Fitting an antibody to a charged helical surface

A surface that mixes charged and hydrophobic side chains poses a chemical problem: covering nonpolar atoms is favorable, but covering a charge is costly unless a partner replaces the water it loses. Our target, an anaerobic benzoate catabolism transcriptional regulator from Clostridia (possibly one domain of it), offers such a surface. All structures and shifts in binding here are computed, and none is confirmed by measurement.

The target sequence is: MEYFEILGIIVCEMRKEKKMSRKTLAMETGYSSTQIGRLERGKIKNPAYKMIAEIENVLDINMRSEIENFANKSDDKIAGIYKN

The starting antibody Fv is: VH: EVQLQESGPSLVKPSQTLSLTCSVTGDSVTSRSWSWIRKFPGNKLEYMGYIDTSGDTYYHPSLKSRISITRDTSKNQYYLQLNSVTTEDTATYYCASYSLDVWGAGTTVTVSS VL: DIVLTQSPATLSVTPGDSVSLSCRASQSIGAHLHWYQQKSHESPRLLIKYASILESGIPSRFSGSGSGTDFTLSINSVETEDFGMYFCQQSYDYPYTFGGGTKLEIK

Here is the predicted structure of the unmutated complex.
């Protein structure tokens, strides 16, 4: 699984954990709902650093740590998806 | 190891309220989000809704007017209430973790006069 | 609502055969698709999460592929314990939805 697919999974799951619609995340980050949706579906292969930084700020997460946790557990489980 | 067990009546009359309990062992009911799923005769599955770690809920739009999911942290249980049932609510009801990696055994509820 | 269409409805095979089960989504859902097995008188069991990731404890003869709208569950060399129902489920948008299922049965 490519890192940008993992990134999309993390964004989608953390947004849902915060009870946030794609529209709300788009408004809070300054991106479109379509761009947020494409990110979450793994369609953005090289997301801009600024895009990721805005998402991290709005969702209050460390994306590097979330990706590392996911990668360390990929043999057994998808990390972070059902962790609280 | 997390285990889930449903309990409640197997027969409910039309217009009554269906009430089910899920007993959670091996984890705190507040440490995860928990869901209710049902399987109709004919093998159709429906994700009914969930309760999150904060106690907030999400419900399937078709059920929103008559469903309630609650929890009791002291008993380590969460609950389904479905008001005003009809024969179309006859199904096997499952409790499960939000991500559906852990399921209860299921309980069959028949709605009949 | 996102509709998941599974095909075929029934698949009759002999143990040792390799098979593929299809799930198609009514819109793109990326990799947000999961596969479950349900045997008679049992609860569903998670097999594959996020289209292609094998759940811990699931035999390696199960695999998943696809992204977007077209997804496949593959079973390499079907065993007698594999007969039962198979469901796909999407977690991209609420309400989460299941496919209608594929019955895998012995020929």
């Amino acid at each position: 699984m490519e890192y940008f697919e993992i990134l999309g999974i993390i964004v989608c799951e953390m947004r849902k954990e915060k009870k946030m619609s794609r529209k709300t995340l788009a408004m809070e980050t300054g991106y479109s709902s379509t761009q947020i949706g494409r990110l979450e579906r793994g369609k953005i292969k090289n997301p801009a650093y600024k895009m990721i930084a805005e998402i991290e700020n709005v969702l209050d997460i460390n994306m590097r740590s979330e990706i590392e946790n996911f990668a360390n557990k990929s043999d057994d489980k998808i990390a972070g998806i059902y962790k609280n | 190891e997390v285990q889930l067990q449903e309990s409640g009546p197997s027969l409910v009359k039309p217009s009554q309220t269906l009430s089910l309990t899920c007993s959670v062992t091996g984890d705190s009911v507040t440490s995860r989000s928990w869901s209710w799923i049902r399987k109709f005769p004919g093998n159709k599955l429906e994700y009914m809704g969930y309760i999150d770690t904060s106690g907030d809920t999400y419900y399937h739009p078709s059920l929103k007017s008559r469903i309630s999911i609650t929890r009791d942290t002291s008993k380590n249980q969460y609950y389904l209430q479905l008001n005003s049932v009809t024969t179309e609510d006859t199904a096997t009801y499952y409790c499960a973790s939000y991500s559906l990696d852990v399921w209860g055994a299921g309980t069959t509820v028949t709605v009949s006069s | 609502d996102i509709v998941l269409t599974q095909s075929p409805a029934t698949l009759s095979v002999t143990p040792g055969d390799s098979v593929s089960l299809s799930c198609r989504a009514s819109q793109s859902i990326g990799a947000h698709l999961h596969w479950y097995q349900q045997k008679s008188h049992e609860s569903p069991r998670l097999l594959i999460k996020y289209a292609s990731i094998l759940e811990s404890g699931i035999p390696s003869r199960f695999s998943g592929s696809g992204s977007g709208t077209d997804f496949t569950l593959s079973i390499n060399s079907v065993e007698t314990e594999d007969f039962g129902m198979y469901f796909c489920q999407q977690s991209y948008d609420y309400p989460y939805t299941f496919g209608g299922g594929t019955k895998l049965e012995i020929k």

Numbering runs sequentially along each chain. Initially, light-chain His32, Tyr50 and Ile53 cover a hydrophobic patch that includes target Met1, Ile9 and Phe70. The third light-chain loop meets target Lys16, Arg22 and Arg41, while heavy-chain Asp52 pairs with target Lys19. Each mutant is made from, and compared with, the best design so far, called the template.

We begin with light-chain Tyr50 to Met and Leu54 to Glu, which would seem to leave predicted affinity far lower. Tyr50 rests on target Ile9 and hydrogen-bonds to Glu13, whereas Leu54 has no steady contact. Losing the ring and its hydroxyl may matter, but the mutant cannot be placed reliably, so the cause stays open.

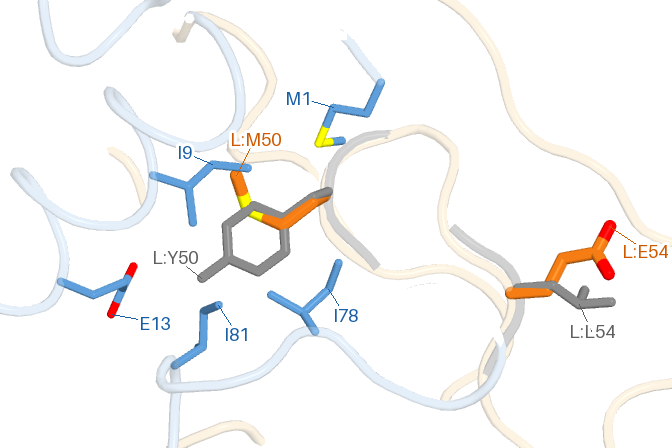
Light-chain Tyr50 to Met and Leu54 to Glu are overlaid on the template pose near target Ile9 and Glu13, with old side chains gray, new ones orange and target residues blue. In every panel, a dashed line is a polar contact in that particular model; the description keeps to bonds found in a majority of the models.

With light-chain Tyr92 to Phe, binding is expected to increase. Removing the hydroxyl ends side-chain hydrogen bonds to target Arg22 and Arg41, but the backbone bond to Arg22 survives, and the ring now lies against Glu40 as well as both arginines. Those lost bonds may barely repay the cost of taking the hydroxyl out of water. This mutant becomes the template.

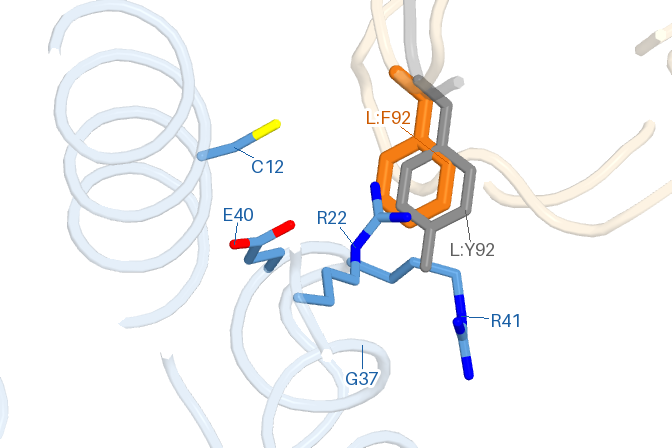
Light-chain Tyr92 to Phe is shown with target Arg22, Glu40 and Arg41.

The modelled interaction suffers with heavy-chain Tyr50 to Asp. Packing against target Lys19 gives way to a salt bridge, but heavy-chain Asp52 loses its own bridge to that lysine, and light-chain Tyr94 leaves target Lys16. Apparently one bridge just replaces another, at the expense of packing.

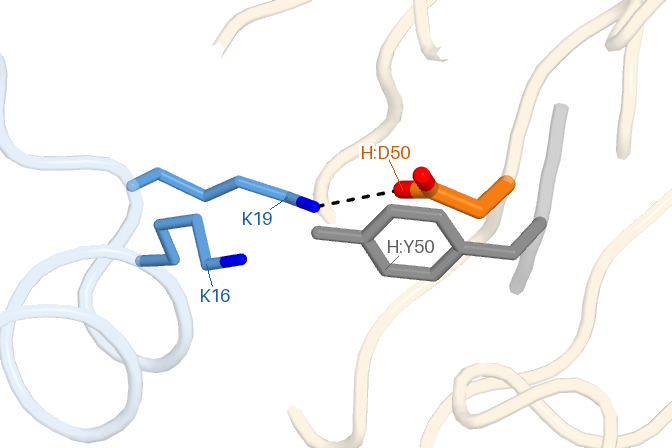
Heavy-chain Tyr50 to Asp is shown with target Lys16 and Lys19.

Heavy-chain Tyr98 to Asn with light-chain Asp93 to Phe appears to leave computed affinity much lower. Tyr98 only grazes target Glu13 and Lys16, while Asp93 forms a salt bridge with Arg22 that phenylalanine cannot make. No dependable pose emerges, and either change could be responsible.

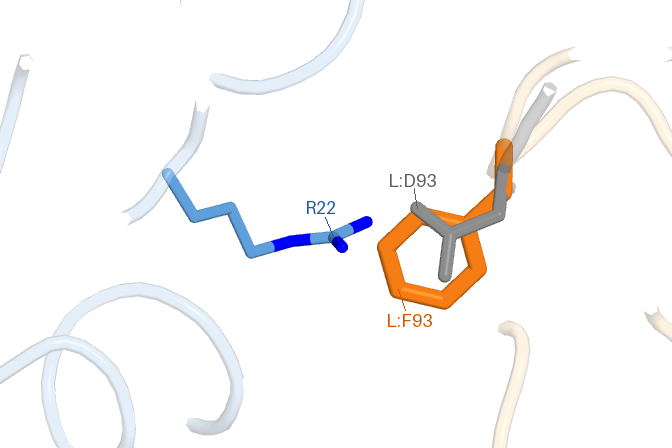
Light-chain Asp93 to Phe is overlaid on the template pose beside target Arg22.

Once light-chain Ile53 to Glu and Phe92 to Asp are introduced, binding is expected to decrease. Asp92 bridges to target Arg22 and Arg41 but lacks the ring's packing. Glu53 keeps target Met1 while losing Phe70 and Ser74, and the pose shifts. The new charge pairs seem not to repay the lost nonpolar contact.

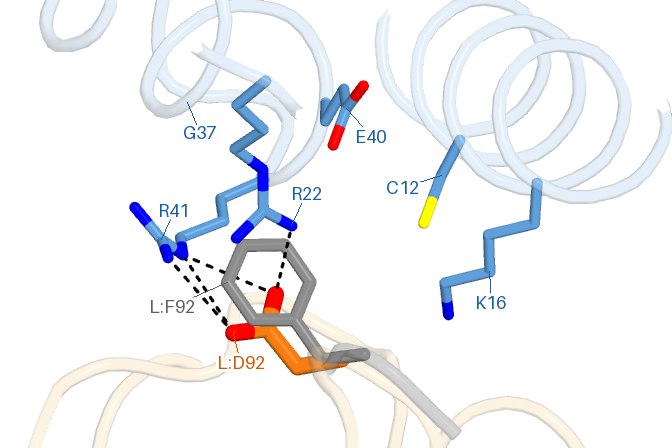
Light-chain Phe92 to Asp is shown with target Arg22, Glu40 and Arg41.

The predicted interaction benefits from heavy-chain Asp56 to Gln with light-chain Tyr50 to Trp. Gln56 settles against target Lys19, which the aspartate hardly reaches. Trp50 gives up the hydrogen bond to target Glu13 but spreads over Met1 and Glu13 as well as Ile9 and Phe70. Heavy-chain Tyr98 now hydrogen-bonds to that glutamate, and the light-chain Phe92 backbone to target Lys16. Broader packing may explain the gain, though the credit cannot be divided. Both changes enter the template.

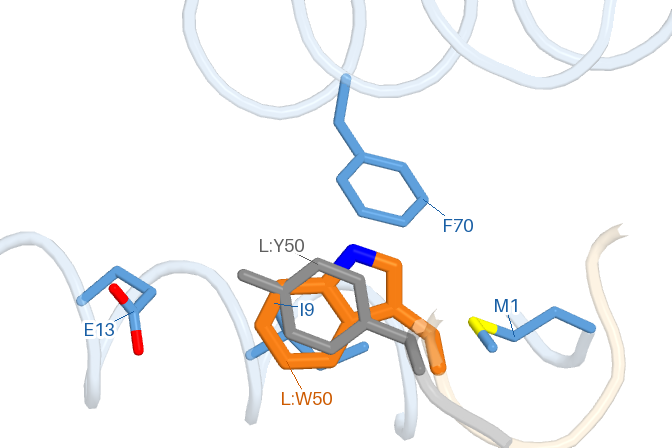
Light-chain Tyr50 to Trp is shown with target Met1, Ile9, Glu13 and Phe70.

Light-chain Ala31 to Arg with Ile53 to His would seem to leave predicted affinity about where it was. Arg31 packs on target Met1 and Glu5 and forms a salt bridge with the latter. The more polar His53 gives up isoleucine's packing on target Met1, Phe70 and Ser74, and the light-chain Phe92 bond to target Lys16 disappears. Gains and losses may cancel, and the template stands.

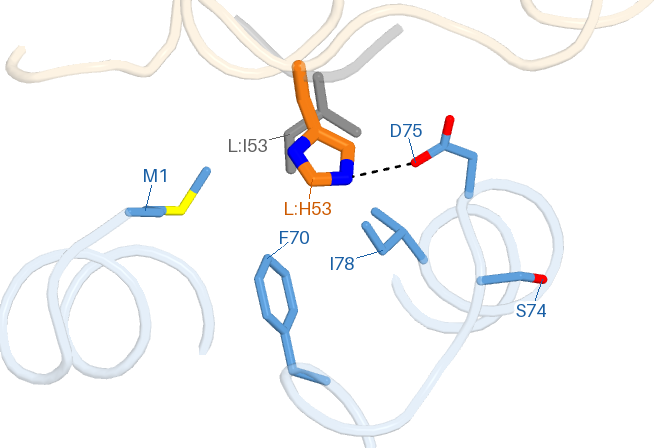
Light-chain Ile53 to His is shown with target Met1, Phe70 and Ser74.

For light-chain Asp93 to Ala, binding is expected to fall. Alanine cannot keep the salt bridge to target Arg22, and the hydrogen bonds from heavy-chain Tyr98 to target Glu13 and light-chain Phe92 to target Lys16 also vanish. This single change suggests that the bridge helps seat the surrounding interface.

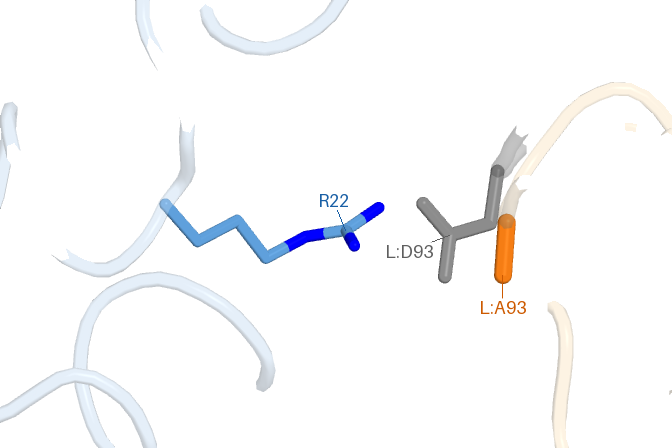
Light-chain Asp93 to Ala is shown beside target Arg22.

With heavy-chain Asp52 to Ser and Thr53 to Lys, the computed interaction improves. Ser52 surrenders the salt bridge to target Lys19, while Lys53 reaches target Glu17 and forms one where threonine has no steady contact. The new pair may be better placed, although the contacts do not show why. The template takes both changes.

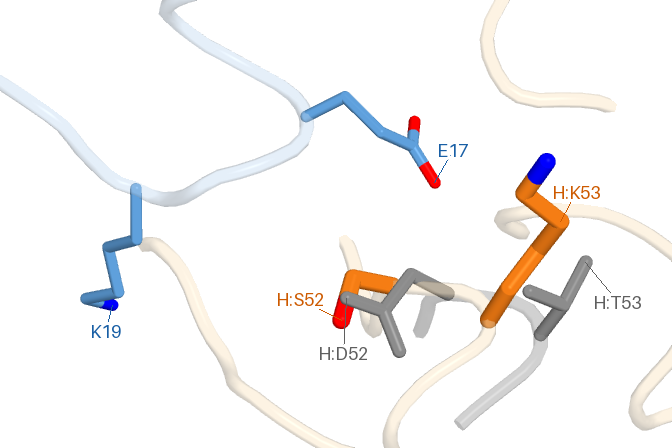
Heavy-chain Asp52 to Ser and Thr53 to Lys are shown with target Glu17 and Lys19.

Heavy-chain Tyr98 to Val with light-chain Tyr94 to Lys leaves predicted affinity far lower. The tyrosines respectively hydrogen-bond to target Glu13 and pack on Lys16, and neither replacement holds a contact. Bonds from heavy-chain Thr57 to target Lys19 and light-chain Tyr96 to target Lys16 also go. Valine cannot donate a side-chain hydrogen bond, and Lys94 may be repelled by the target lysine.

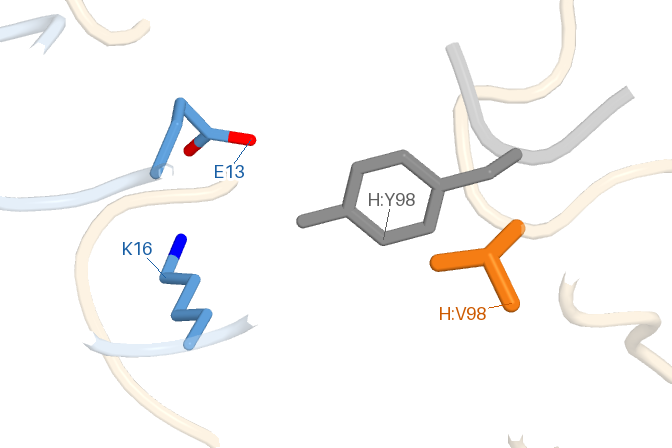
Heavy-chain Tyr98 to Val is shown with target Glu13 and Lys16.

After heavy-chain Tyr58 to Trp, binding is expected to stay roughly level. Tyrosine only brushes target Lys19, and tryptophan finds no lasting contact. A larger ring presumably adds little with nothing to cover, and the template is unchanged.

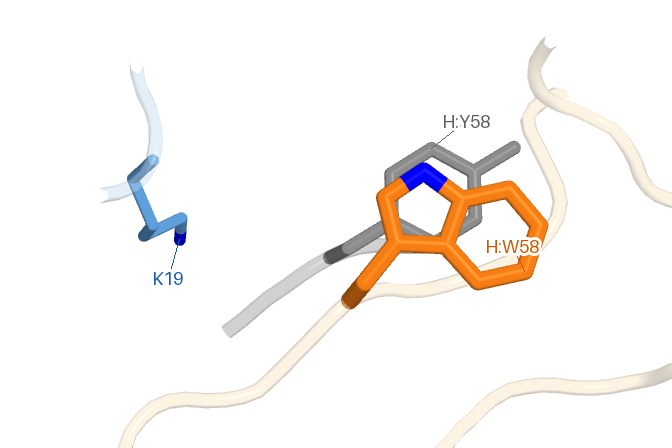
Heavy-chain Tyr58 to Trp is shown near target Lys19.

The modelled interaction suffers greatly with heavy-chain Tyr98 to Arg and light-chain Phe92 to Glu. Arg98 trades a hydrogen bond for salt bridges to target Glu13 and Glu17. Glu92 bridges to target Arg22 and Arg41 but loses packing on Arg22 and Glu40, plus its backbone bond to Lys16. Matching charges on paper is not enough, perhaps because they are costly to dehydrate.

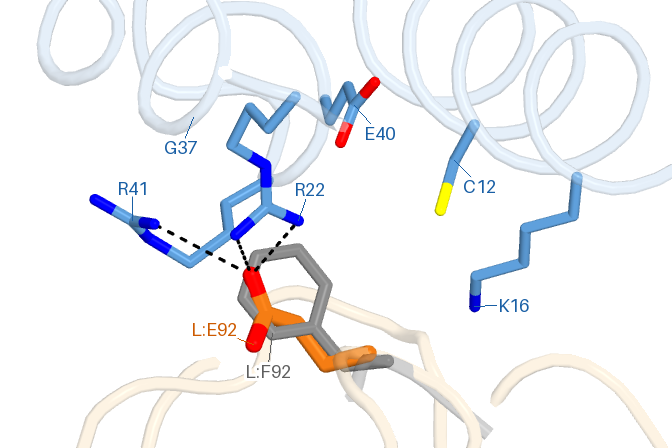
Light-chain Phe92 to Glu is shown with target Lys16, Arg22, Glu40 and Arg41.

Heavy-chain Tyr98 to Lys with light-chain Ile53 to Val appears to lower computed affinity. Lys98 loses the bond to target Glu13 and scarcely reaches Glu17. Valine, one carbon shorter than isoleucine, retains target Ser74 but drops Met1, Phe70 and Ile78. Either loss could account for the decline.

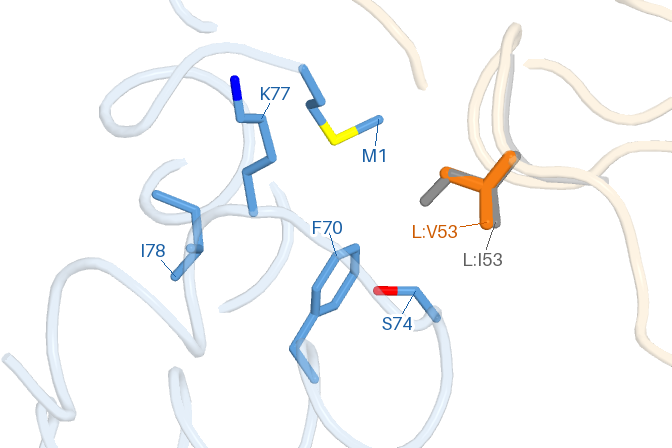
Light-chain Ile53 to Val is shown with target Met1, Phe70, Ser74 and Ile78.

Given light-chain Ser52 to Met and Leu54 to Tyr, binding is expected to weaken. Both positions go from marginal contact to packing and backbone hydrogen bonds, Met52 with target Met1 and Ala79, and Tyr54 with target Lys77 through Ala79. Yet heavy-chain Tyr98 loses its bond to target Glu13, and light-chain Phe92 and Tyr96 lose contacts with target Lys16. Gripping the edge may pull the binder away from the center.

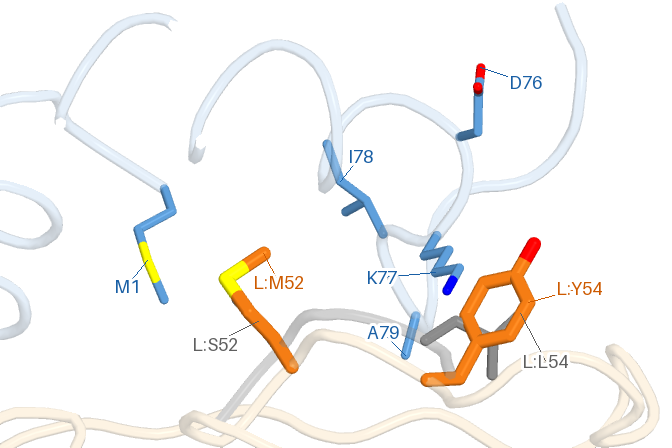
Light-chain Ser52 to Met and Leu54 to Tyr are shown with target Met1, Lys77, Ile78 and Ala79.

The predicted interaction suffers with light-chain Trp50 to Tyr and Ser52 to Asp. Asp52 comes to rest on target Met1, but Tyr50 covers only Ile9, losing Glu13 and Phe70. This fits a preference for the larger ring, though a charge beside methionine may also cost something.

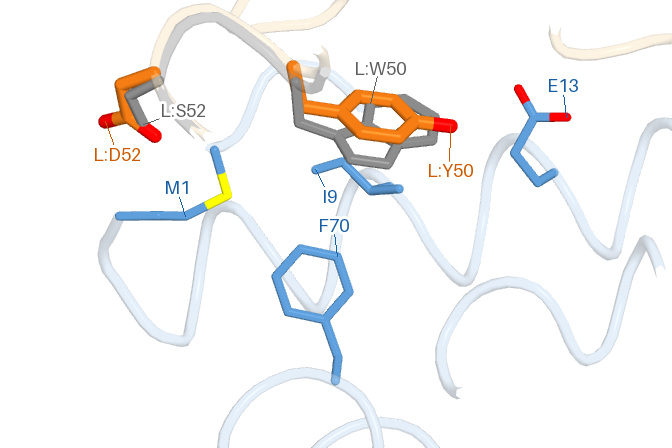
Light-chain Trp50 to Tyr and Ser52 to Asp are shown with target Met1, Ile9, Glu13 and Phe70.

Heavy-chain Thr57 to Gln with light-chain Ala31 to Val would seem to leave predicted affinity much the same. Gln57 keeps the bond to target Lys19, which uses the binder's backbone. Val31 adds packing on target Met1, Glu5 and Ile9, and the contacts do not explain why this brings no clear gain. Neither change is kept.

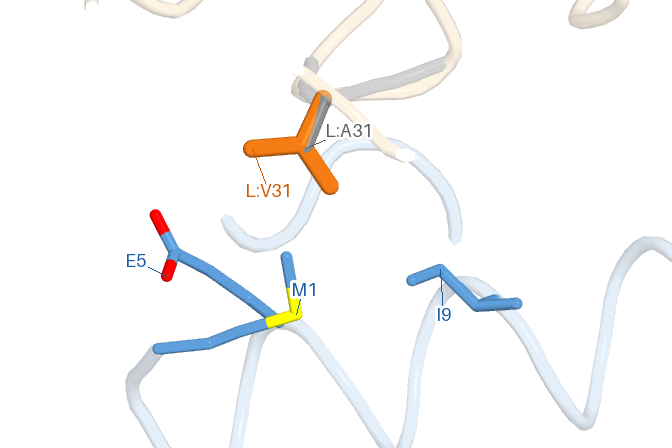
Light-chain Ala31 to Val is shown with target Met1, Glu5 and Ile9.

With light-chain Gly30 to Glu and Ile53 to Phe, binding is expected to drop sharply. In the template, Gly30 lies at the fringe of target Arg41, and Ile53 fits among Met1, Phe70, Ser74 and Ile78. Either larger side chain might crowd its site, but the mutant yields no trustworthy pose to inspect.

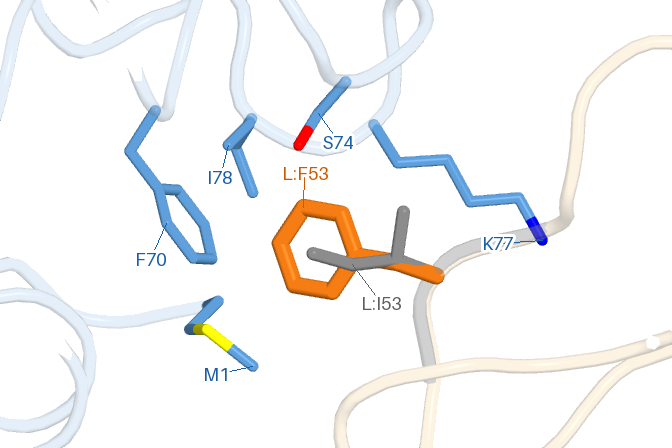
Light-chain Ile53 to Phe is overlaid on the template pose among target Met1, Phe70, Ser74 and Ile78.

The best design carries light-chain Tyr50 to Trp and Tyr92 to Phe, with heavy-chain Asp52 to Ser, Thr53 to Lys and Asp56 to Gln. Its interface is confidently modelled, and its predicted binding is far better than at the start.

Its sequence is: VH: EVQLQESGPSLVKPSQTLSLTCSVTGDSVTSRSWSWIRKFPGNKLEYMGYISKSGQTYYHPSLKSRISITRDTSKNQYYLQLNSVTTEDTATYYCASYSLDVWGAGTTVTVSS VL: DIVLTQSPATLSVTPGDSVSLSCRASQSIGAHLHWYQQKSHESPRLLIKWASILESGIPSRFSGSGSGTDFTLSINSVETEDFGMYFCQQSFDYPYTFGGGTKLEIK

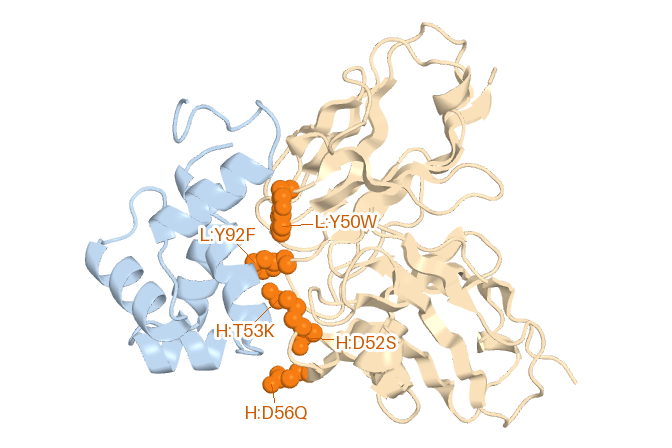
The final complex shows the target in pale blue, the binder in pale orange and side chains that differ from the start as orange spheres.

The predictions favor close nonpolar packing on this target's hydrophobic patch: a broad ring at light-chain 50 over target Ile9 and Phe70, with light-chain Ile53 and the untested His32 alongside. By target Arg22 and Arg41, they favor phenylalanine at light-chain 92 and an acid at 93. Near the center, they retain heavy-chain Tyr98 bonding to target Glu13, and light-chain Tyr94 and Tyr96 around target Lys16. Heavy-chain Lys53, introduced with Ser52, pairs with target Glu17, while heavy-chain Gln56 and the backbone at 57 hold target Lys19. Though much of the evidence comes from paired changes, the predictions argue against swapping contacting rings for charges, removing the bridge to target Arg22, and gaining peripheral contacts at the expense of target Glu13 and Lys16.